Researcher: The target is the 16S rRNA-processing protein RimM from Gammaproteobacteria, and the binder is a nanobody.
Target sequence: MPQLEEGDYYWKDLMGCQVVTTEGYDLGKVVDMMETGSNDVLVIKANLKDAFGIKERLVPFLDGQVIKKVDLTTRSIEVDWDPGFLTTG
Starting nanobody, residues numbered sequentially: QVQLVESGGGLVQAGGSLRLSCAASGSIAGAKGAGWYRQAPGKQRELVAAIIIGGILIYADSVKGRFTLSRDNAKNTVYLQMNSLKPEDTAVYYCNVYLRTSYWGQGTQVTVSS
Both the complexes and the binding outcomes we discuss are computed from models; none of them is a measurement. Step 1 makes two mutations in CDR3, Y98K and S102G. What do the old residues do?

Modeller: In the starting design, our first reference, the side chain of Y98 hydrogen-bonds to the backbone of the target's D82 and packs against target D82 and F85. S102 only grazes the same two residues. With both mutations, predicted affinity is lower, and the reference stays. The model finds no reliable placement for this variant, so its new contacts can't be read. A likely reason is that lysine lacks the aromatic ring that tyrosine lays against F85.

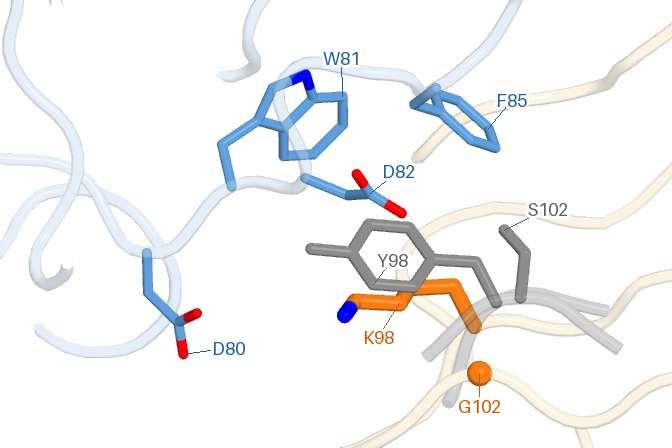
Close-up of Y98K and S102G near target residues D80, W81, D82 and F85, with the old side chains in gray, the new ones in orange and the target in blue. Throughout, dashed lines are the polar contacts of just the one model drawn; the text goes by what most predictions agree on, which may be fewer bonds.

Researcher: Step 2 pairs G33F in CDR1 with I53V in CDR2. One adds a large ring, the other trims a side chain.

Modeller: G33 lies lightly against the target's F85, and I53 packs on target L62. The pair gives a lower predicted affinity, so nothing is carried forward. Again there is no dependable pose to inspect. Perhaps the bulk of phenylalanine crowds a spot where glycine has no side chain at all, but the two mutations can't be separated.

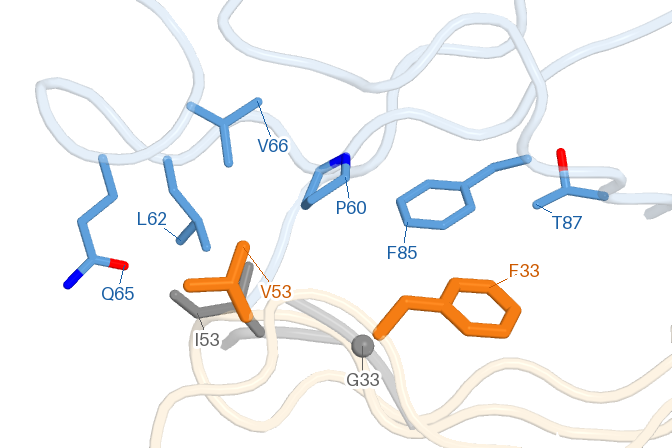
Close-up of G33F and I53V, with target residues P60, L62, Q65, V66, F85 and T87.

Researcher: Step 3 stays within CDR2: G54I and I58L, again on the starting design.

Modeller: G54 makes slight contact with the target's S38, N39 and L62, while I58 brushes target L58 and L86. Predicted affinity drops here too, and the reference is unchanged. The variant's placement is too uncertain to show what replaces those contacts. I58L keeps a nonpolar side chain of similar size, so the added bulk at G54 is the more obvious suspect, though only a suspect.

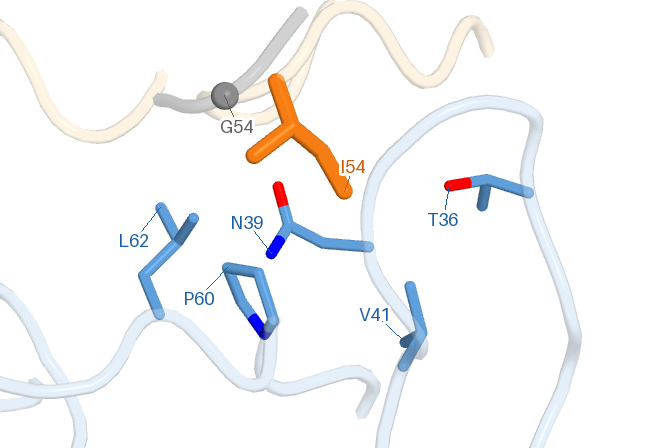
Close-up of G54I, with target residues T36, N39, V41, P60 and L62.

Researcher: Step 4 combines G33R with Y98L, so one mutation adds a positive charge and the other swaps an aromatic residue for an aliphatic one.

Modeller: Recall that G33 sits lightly by the target's F85, and Y98 both packs on target D82 and F85 and hydrogen-bonds to the D82 backbone. The result is a lower predicted affinity, and the starting design remains the reference. No trustworthy pose emerges. Leucine is nonpolar but has neither the ring nor the hydroxyl of tyrosine, which may be part of the cost.

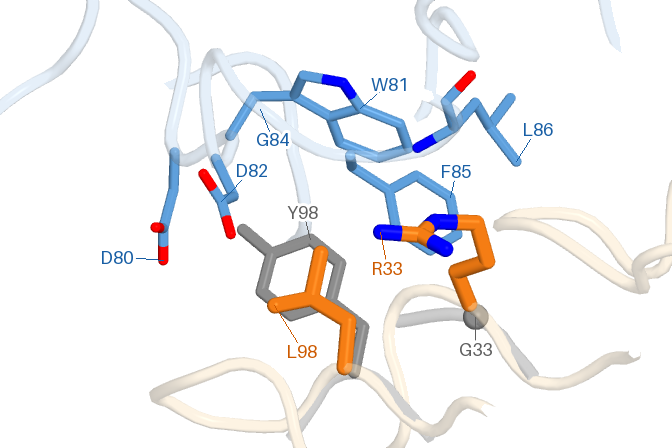
Close-up of Y98L and G33R, with the variant laid onto the earlier design's pose and target residues D80, W81, D82, G84, F85 and L86 drawn.

Researcher: Step 5 is gentler on paper: G54S and Y98F. Phenylalanine keeps the ring and loses only the hydroxyl.

Modeller: The old contacts are the ones already described: G54 lightly on the target's S38, N39 and L62, and Y98 on D82 and F85 with its backbone hydrogen bond. Even so, predicted affinity falls, and neither mutation is kept. The model can't place the variant with confidence. One inference is that the hydroxyl matters, since phenylalanine can't make that hydrogen bond, but G54S may contribute as well.

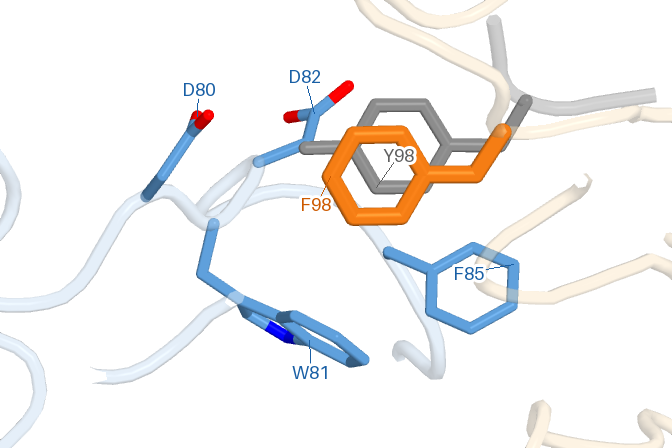
Close-up of Y98F, with target residues D80, W81, D82 and F85.

Researcher: Step 6 puts a large ring in CDR1 and empties a position in CDR2: A34W and I56G.

Modeller: A34 just touches the target's F85. I56 does more, packing on target T36, N39 and V41. Predicted affinity is essentially unchanged, so the reference is kept. This time the pose is readable. W34 finds no lasting contact with the target, and G56 only skims T36, S38 and N39. Elsewhere, K32 gains a hydrogen bond to the D80 backbone and packs on target W81, while I52 loses its packing on F85. The gains at K32 may offset the lost nonpolar packing.

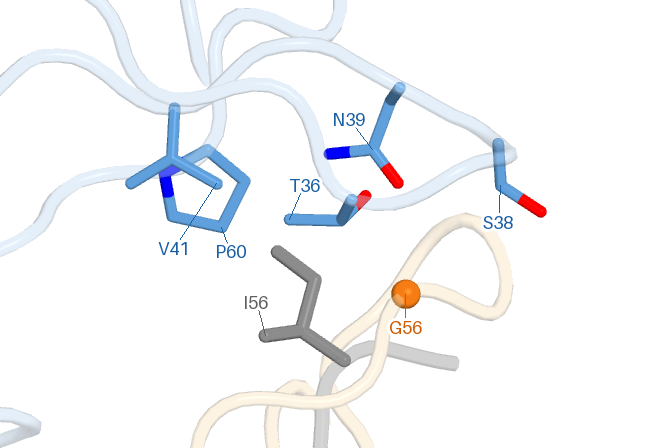
Close-up of I56G, with target residues T36, S38, N39, V41 and P60.

Researcher: For step 7, the mutations are G33E and I58V: a negative charge in CDR1 and a slightly shorter aliphatic side chain in CDR2.

Modeller: G33 rests near the target's F85, and I58 has light contact with target L58 and L86. The pair comes out with lower predicted affinity and is dropped. Its pose is not reliable enough to read. Glutamate places a charge beside an aromatic residue where there was no side chain before, a plausible reason, though I58V isn't cleared.

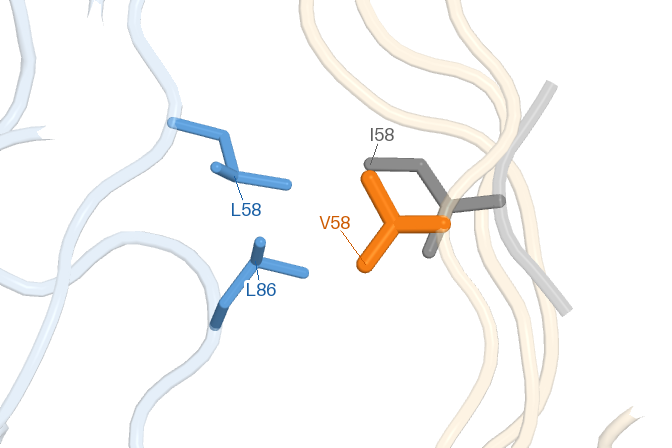
Close-up of I58V, with target residues L58 and L86.

Researcher: Step 8 changes K32N in CDR1 and S102Y in CDR3. That removes a charge and adds a ring.

Modeller: K32 forms a salt bridge with the target's D80, and S102 lightly touches target D82 and F85. Predicted affinity is lower once more, and the starting design is still the reference. No confident arrangement comes out of the model. Asparagine is neutral, so it can't replace the salt bridge; that is the simplest explanation, with the effect of S102Y left open.

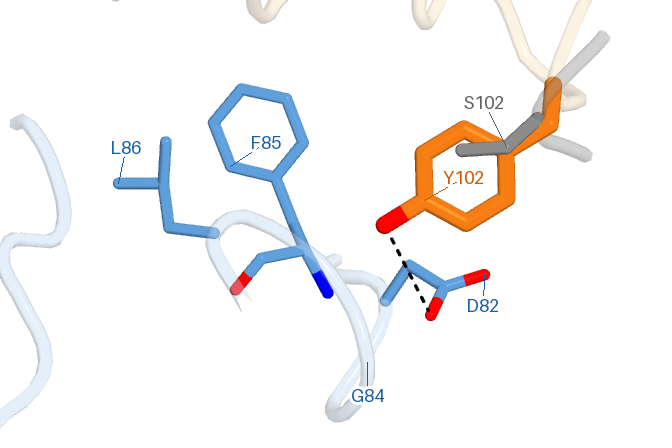
Close-up of S102Y, with target residues D82, G84, F85 and L86.

Researcher: In step 9 the mutations are I52V in CDR2 and S102I in CDR3. One nonpolar side chain shrinks slightly, and a small polar one becomes nonpolar.

Modeller: I52 packs on the target's P60, W81, F85 and L86, whereas S102 merely grazes D82 and F85. Predicted affinity is much higher, and this pair becomes the new reference. V52 still packs on P60, W81 and L86, giving up F85. I102 now packs on target D82, G84 and F85. Packing on target V41 passes from I56 to I58. The added nonpolar surface at 102 likely helps, but the mutations arrive together, so neither can claim the gain alone.

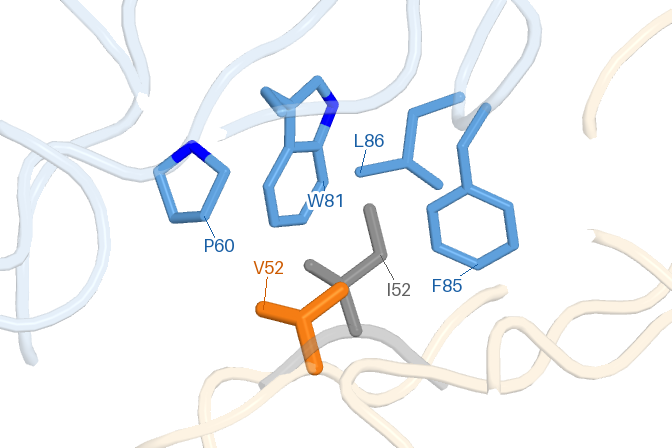
Close-up of I52V, with target residues P60, W81, F85 and L86.

Researcher: Step 10 builds on that reference with L57M in CDR2 and I102L in CDR3. Both swaps stay nonpolar.

Modeller: L57 has only a faint contact with the target's T36, and I102 packs on D82, G84 and F85. Predicted affinity is higher again, so both mutations are carried forward. L102 keeps all three of those contacts, and M57 has no steady one. Around them, the backbone of G54 gains hydrogen bonds to target S38 and N39, and I56 packs on V41 again. Against that, V52 loses P60 and W81, and I53 loses V66. The new hydrogen bonds may outweigh the lost packing, but the contacts don't settle it.

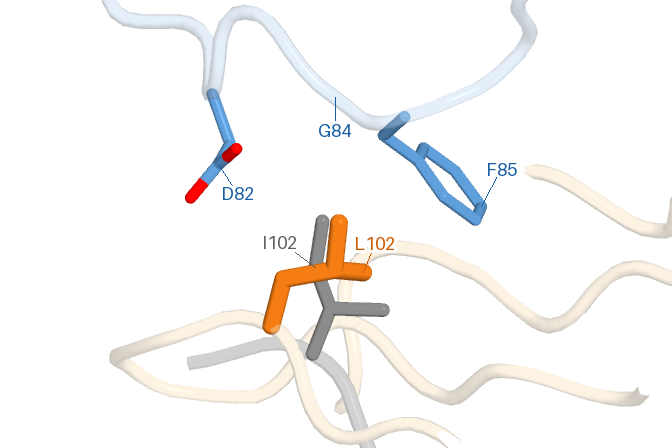
Close-up of I102L, with target residues D82, G84 and F85.

Researcher: Step 11 goes to two CDR1 glycines with small polar side chains: G33S and G35N.

Modeller: Both glycines lightly touch the target's F85. Predicted affinity is much lower, and the reference from step 10 stands. The model offers no firm pose. Even serine is larger and more polar than glycine, so this stretch beside F85 may tolerate little in the way of side chains.

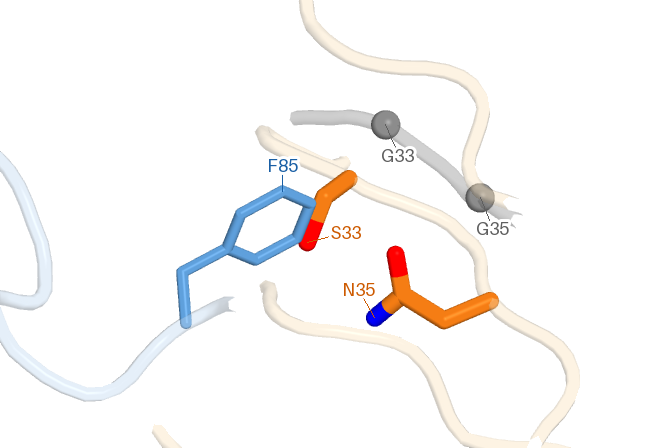
Close-up of G33S and G35N, with target residue F85.

Researcher: Step 12 tries G35R in CDR1 with G54L in CDR2.

Modeller: G35 is the light neighbour of the target's F85. G54 now matters more than it did at the start, because its backbone hydrogen-bonds to target S38 and N39. The pair brings a large fall in predicted affinity and is not kept. With no reliable pose, we can't tell whether those hydrogen bonds survive. Both replacements are far bulkier than glycine, which could disturb either site.

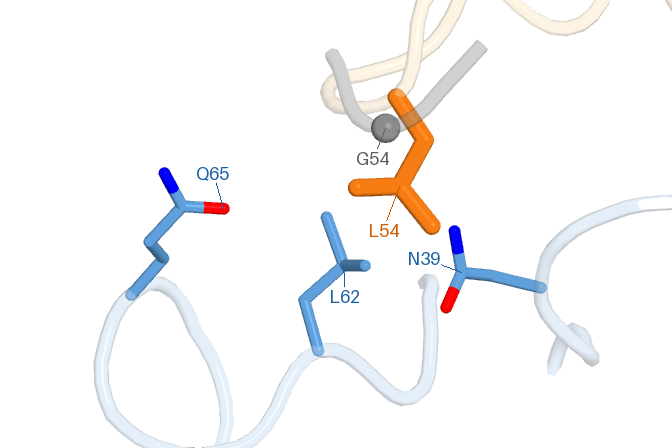
Close-up of G54L, with the variant laid onto the earlier design's pose and target residues N39, L62 and Q65 drawn.

Researcher: Step 13 returns to the CDR1 pair, now as G33H and G35E.

Modeller: The starting point is the same: two glycines in slight contact with the target's F85. This variant's predicted affinity is far below the reference, which doesn't change. Its placement is again unresolved. Histidine and glutamate both add size and polarity next to an aromatic residue, and that is probably unwelcome here.

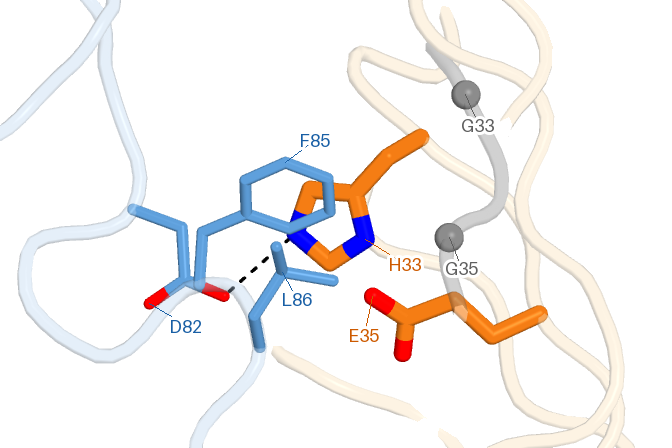
Close-up of G33H and G35E, with target residues D82, F85 and L86.

Researcher: Step 14 pairs V52L in CDR2 with N96D in CDR3. The first adds nonpolar bulk, the second a negative charge.

Modeller: In the reference, V52 packs on the target's L86, and N96 packs on F85. L52 does reach further, packing on P60, F85 and L86, and D96 stays on F85, yet predicted affinity is much lower and both mutations are rejected. The backbone of G54 also loses its hydrogen bond to N39. That loss may contribute, but the contacts don't fully explain so large a drop. More packing at one residue evidently doesn't guarantee a better prediction.

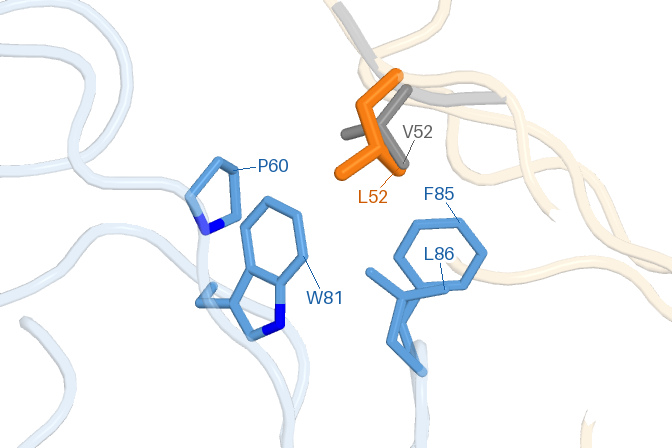
Close-up of V52L, with target residues P60, W81, F85 and L86.

Researcher: Step 15 sets G33V in CDR1 beside L102E in CDR3.

Modeller: G33 barely meets the target's F85, while L102 packs on D82, G84 and F85. Predicted affinity falls a long way, and the reference holds. No pose can be trusted. Glutamate would put a negative charge close to the target's own negative D82, so repulsion is a reasonable inference, with G33V a possible second burden.

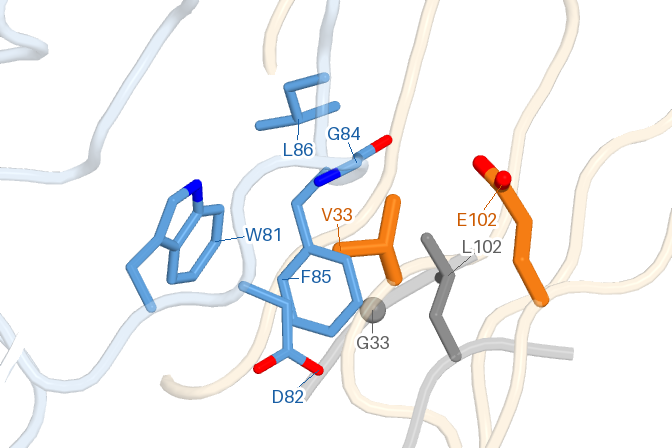
Close-up of L102E and G33V, with target residues W81, D82, G84, F85 and L86.

Researcher: Step 16 keeps position 102 nonpolar but makes it much larger: L102W, together with G55K in CDR2.

Modeller: L102 has the packing just described, and the backbone of G55 hydrogen-bonds to the target's S38. The outcome is a much lower predicted affinity, and neither mutation is adopted. The complex isn't modelled with confidence. Tryptophan may simply be too big for the place leucine fills, though the long, charged lysine at 55 could be just as responsible.

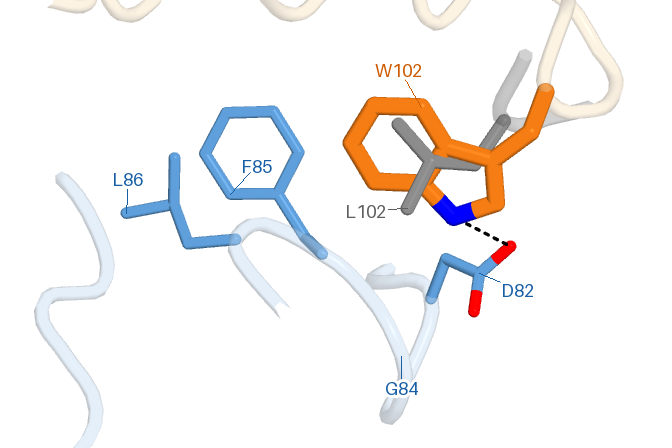
Close-up of L102W, with target residues D82, G84, F85 and L86.

Researcher: Step 17 uses V52I and L102S. That puts the starting design's residues back at both positions, with M57 still in place.

Modeller: V52 packs on the target's L86, and L102 on D82, G84 and F85. Predicted affinity is much lower, so the reference keeps V52 and L102. The pose is unreliable. Serine is small and polar and can't supply leucine's nonpolar packing. The result agrees with the gain in step 9, but it still tests the two positions together.

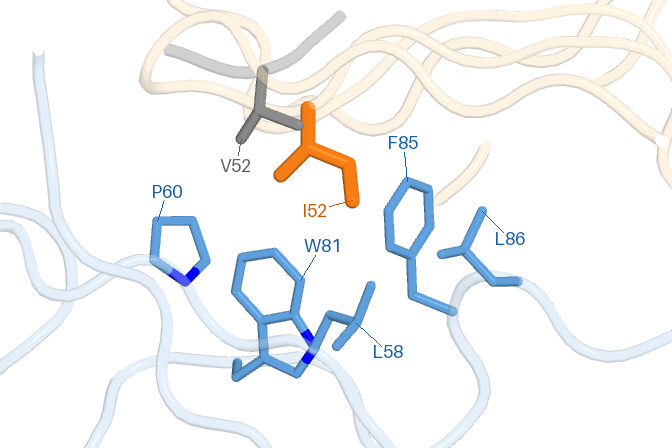
Close-up of V52I, with target residues L58, P60, W81, F85 and L86.

Researcher: Step 18 replaces two more glycines, with G33N in CDR1 and G55F in CDR2.

Modeller: G33 makes its usual slight contact with the target's F85, and the G55 backbone hydrogen-bonds to target S38. Predicted affinity drops sharply, leaving the reference as it is. The model gives no clear placement. Both mutations add a side chain where there was none, so crowding is the likely theme.

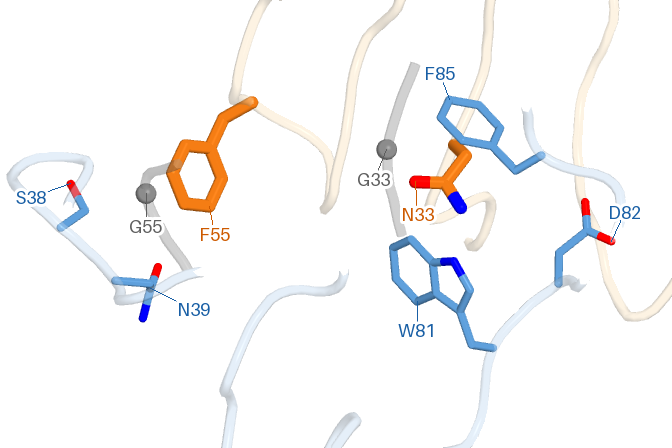
Close-up of G33N and G55F, with target residues S38, N39, W81, D82 and F85.

Researcher: Step 19 brings back I56G, this time with L102N.

Modeller: I56 now packs on the target's N39, V41 and P60, and L102 on D82, G84 and F85. Predicted affinity is much lower, and the reference is retained. The pose is readable: the G56 backbone hydrogen-bonds to N39, and N102 hydrogen-bonds to D82 while packing on F85. Y37 hydrogen-bonds to the T87 backbone, V52 packs on P60 and I58 on L86, but the G54 backbone loses N39. The new polar contacts probably don't make up for the nonpolar packing lost at 56 and 102.

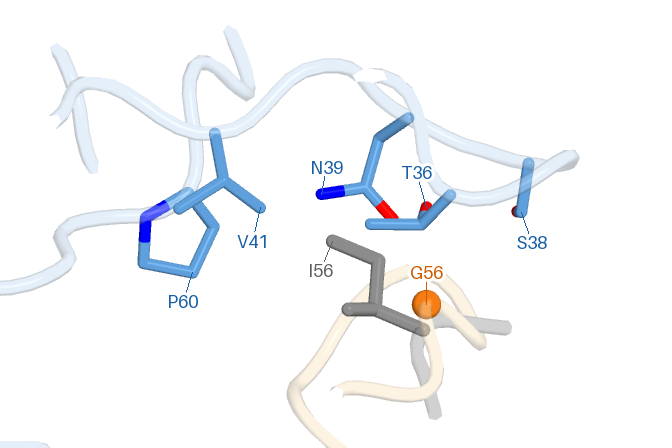
Close-up of I56G, with target residues T36, S38, N39, V41 and P60.

Researcher: So which design is the overall best?

Modeller: The one from step 10. It differs from the start by I52V, L57M and S102L, and its predicted affinity is much higher.
Final sequence: QVQLVESGGGLVQAGGSLRLSCAASGSIAGAKGAGWYRQAPGKQRELVAAIVIGGIMIYADSVKGRFTLSRDNAKNTVYLQMNSLKPEDTAVYYCNVYLRTLYWGQGTQVTVSS

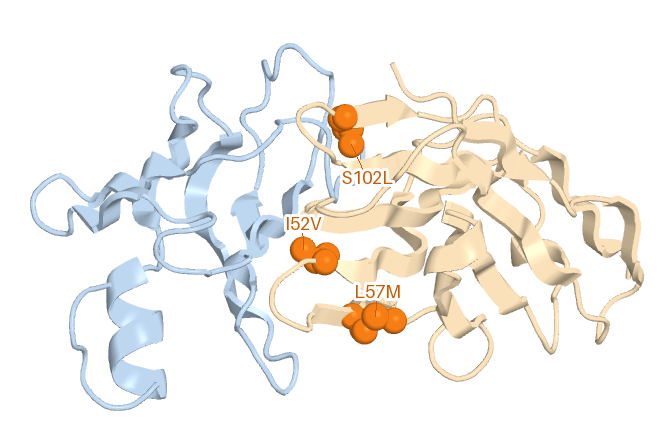
The whole final complex, with the target in pale blue, the binder in pale orange and the side chains that differ from the start as orange spheres.

Researcher: What does this target want from a binder, then?

Modeller: The predictions favor a mostly nonpolar surface with a few well-placed polar contacts. In CDR3, position 102 favors a mid-sized aliphatic side chain against the target's D82, G84 and F85. Isoleucine and leucine appear in the improved designs, while glycine, serine, asparagine, glutamate, tyrosine and tryptophan all appear in weaker ones. Y98 is best left alone: lysine, leucine and phenylalanine each come with a loss, which suggests that ring and hydroxyl both count.

Researcher: And CDR1 and CDR2?

Modeller: In CDR1, K32 offers a positive charge to the target's D80, and the one pair that removes it does worse. G33 and G35 are best kept as glycine, since every pair that fills either one loses. In CDR2, G54 and G55 also favor glycine, with their backbones hydrogen-bonding to the target's S38 and N39. Valine suits position 52, while I53, I56 and I58 supply nonpolar packing around V41, L58, P60 and L62. Position 56 is less certain, because I56G is neutral in one pair and part of a large loss in another.

Researcher: What should a designer avoid?

Modeller: Bulk or charge at the glycines, negative charge near D82, and polar replacements for L102. All of this keeps one doubt: every step changes two residues, so these are patterns across pairs, not proven effects of single mutations.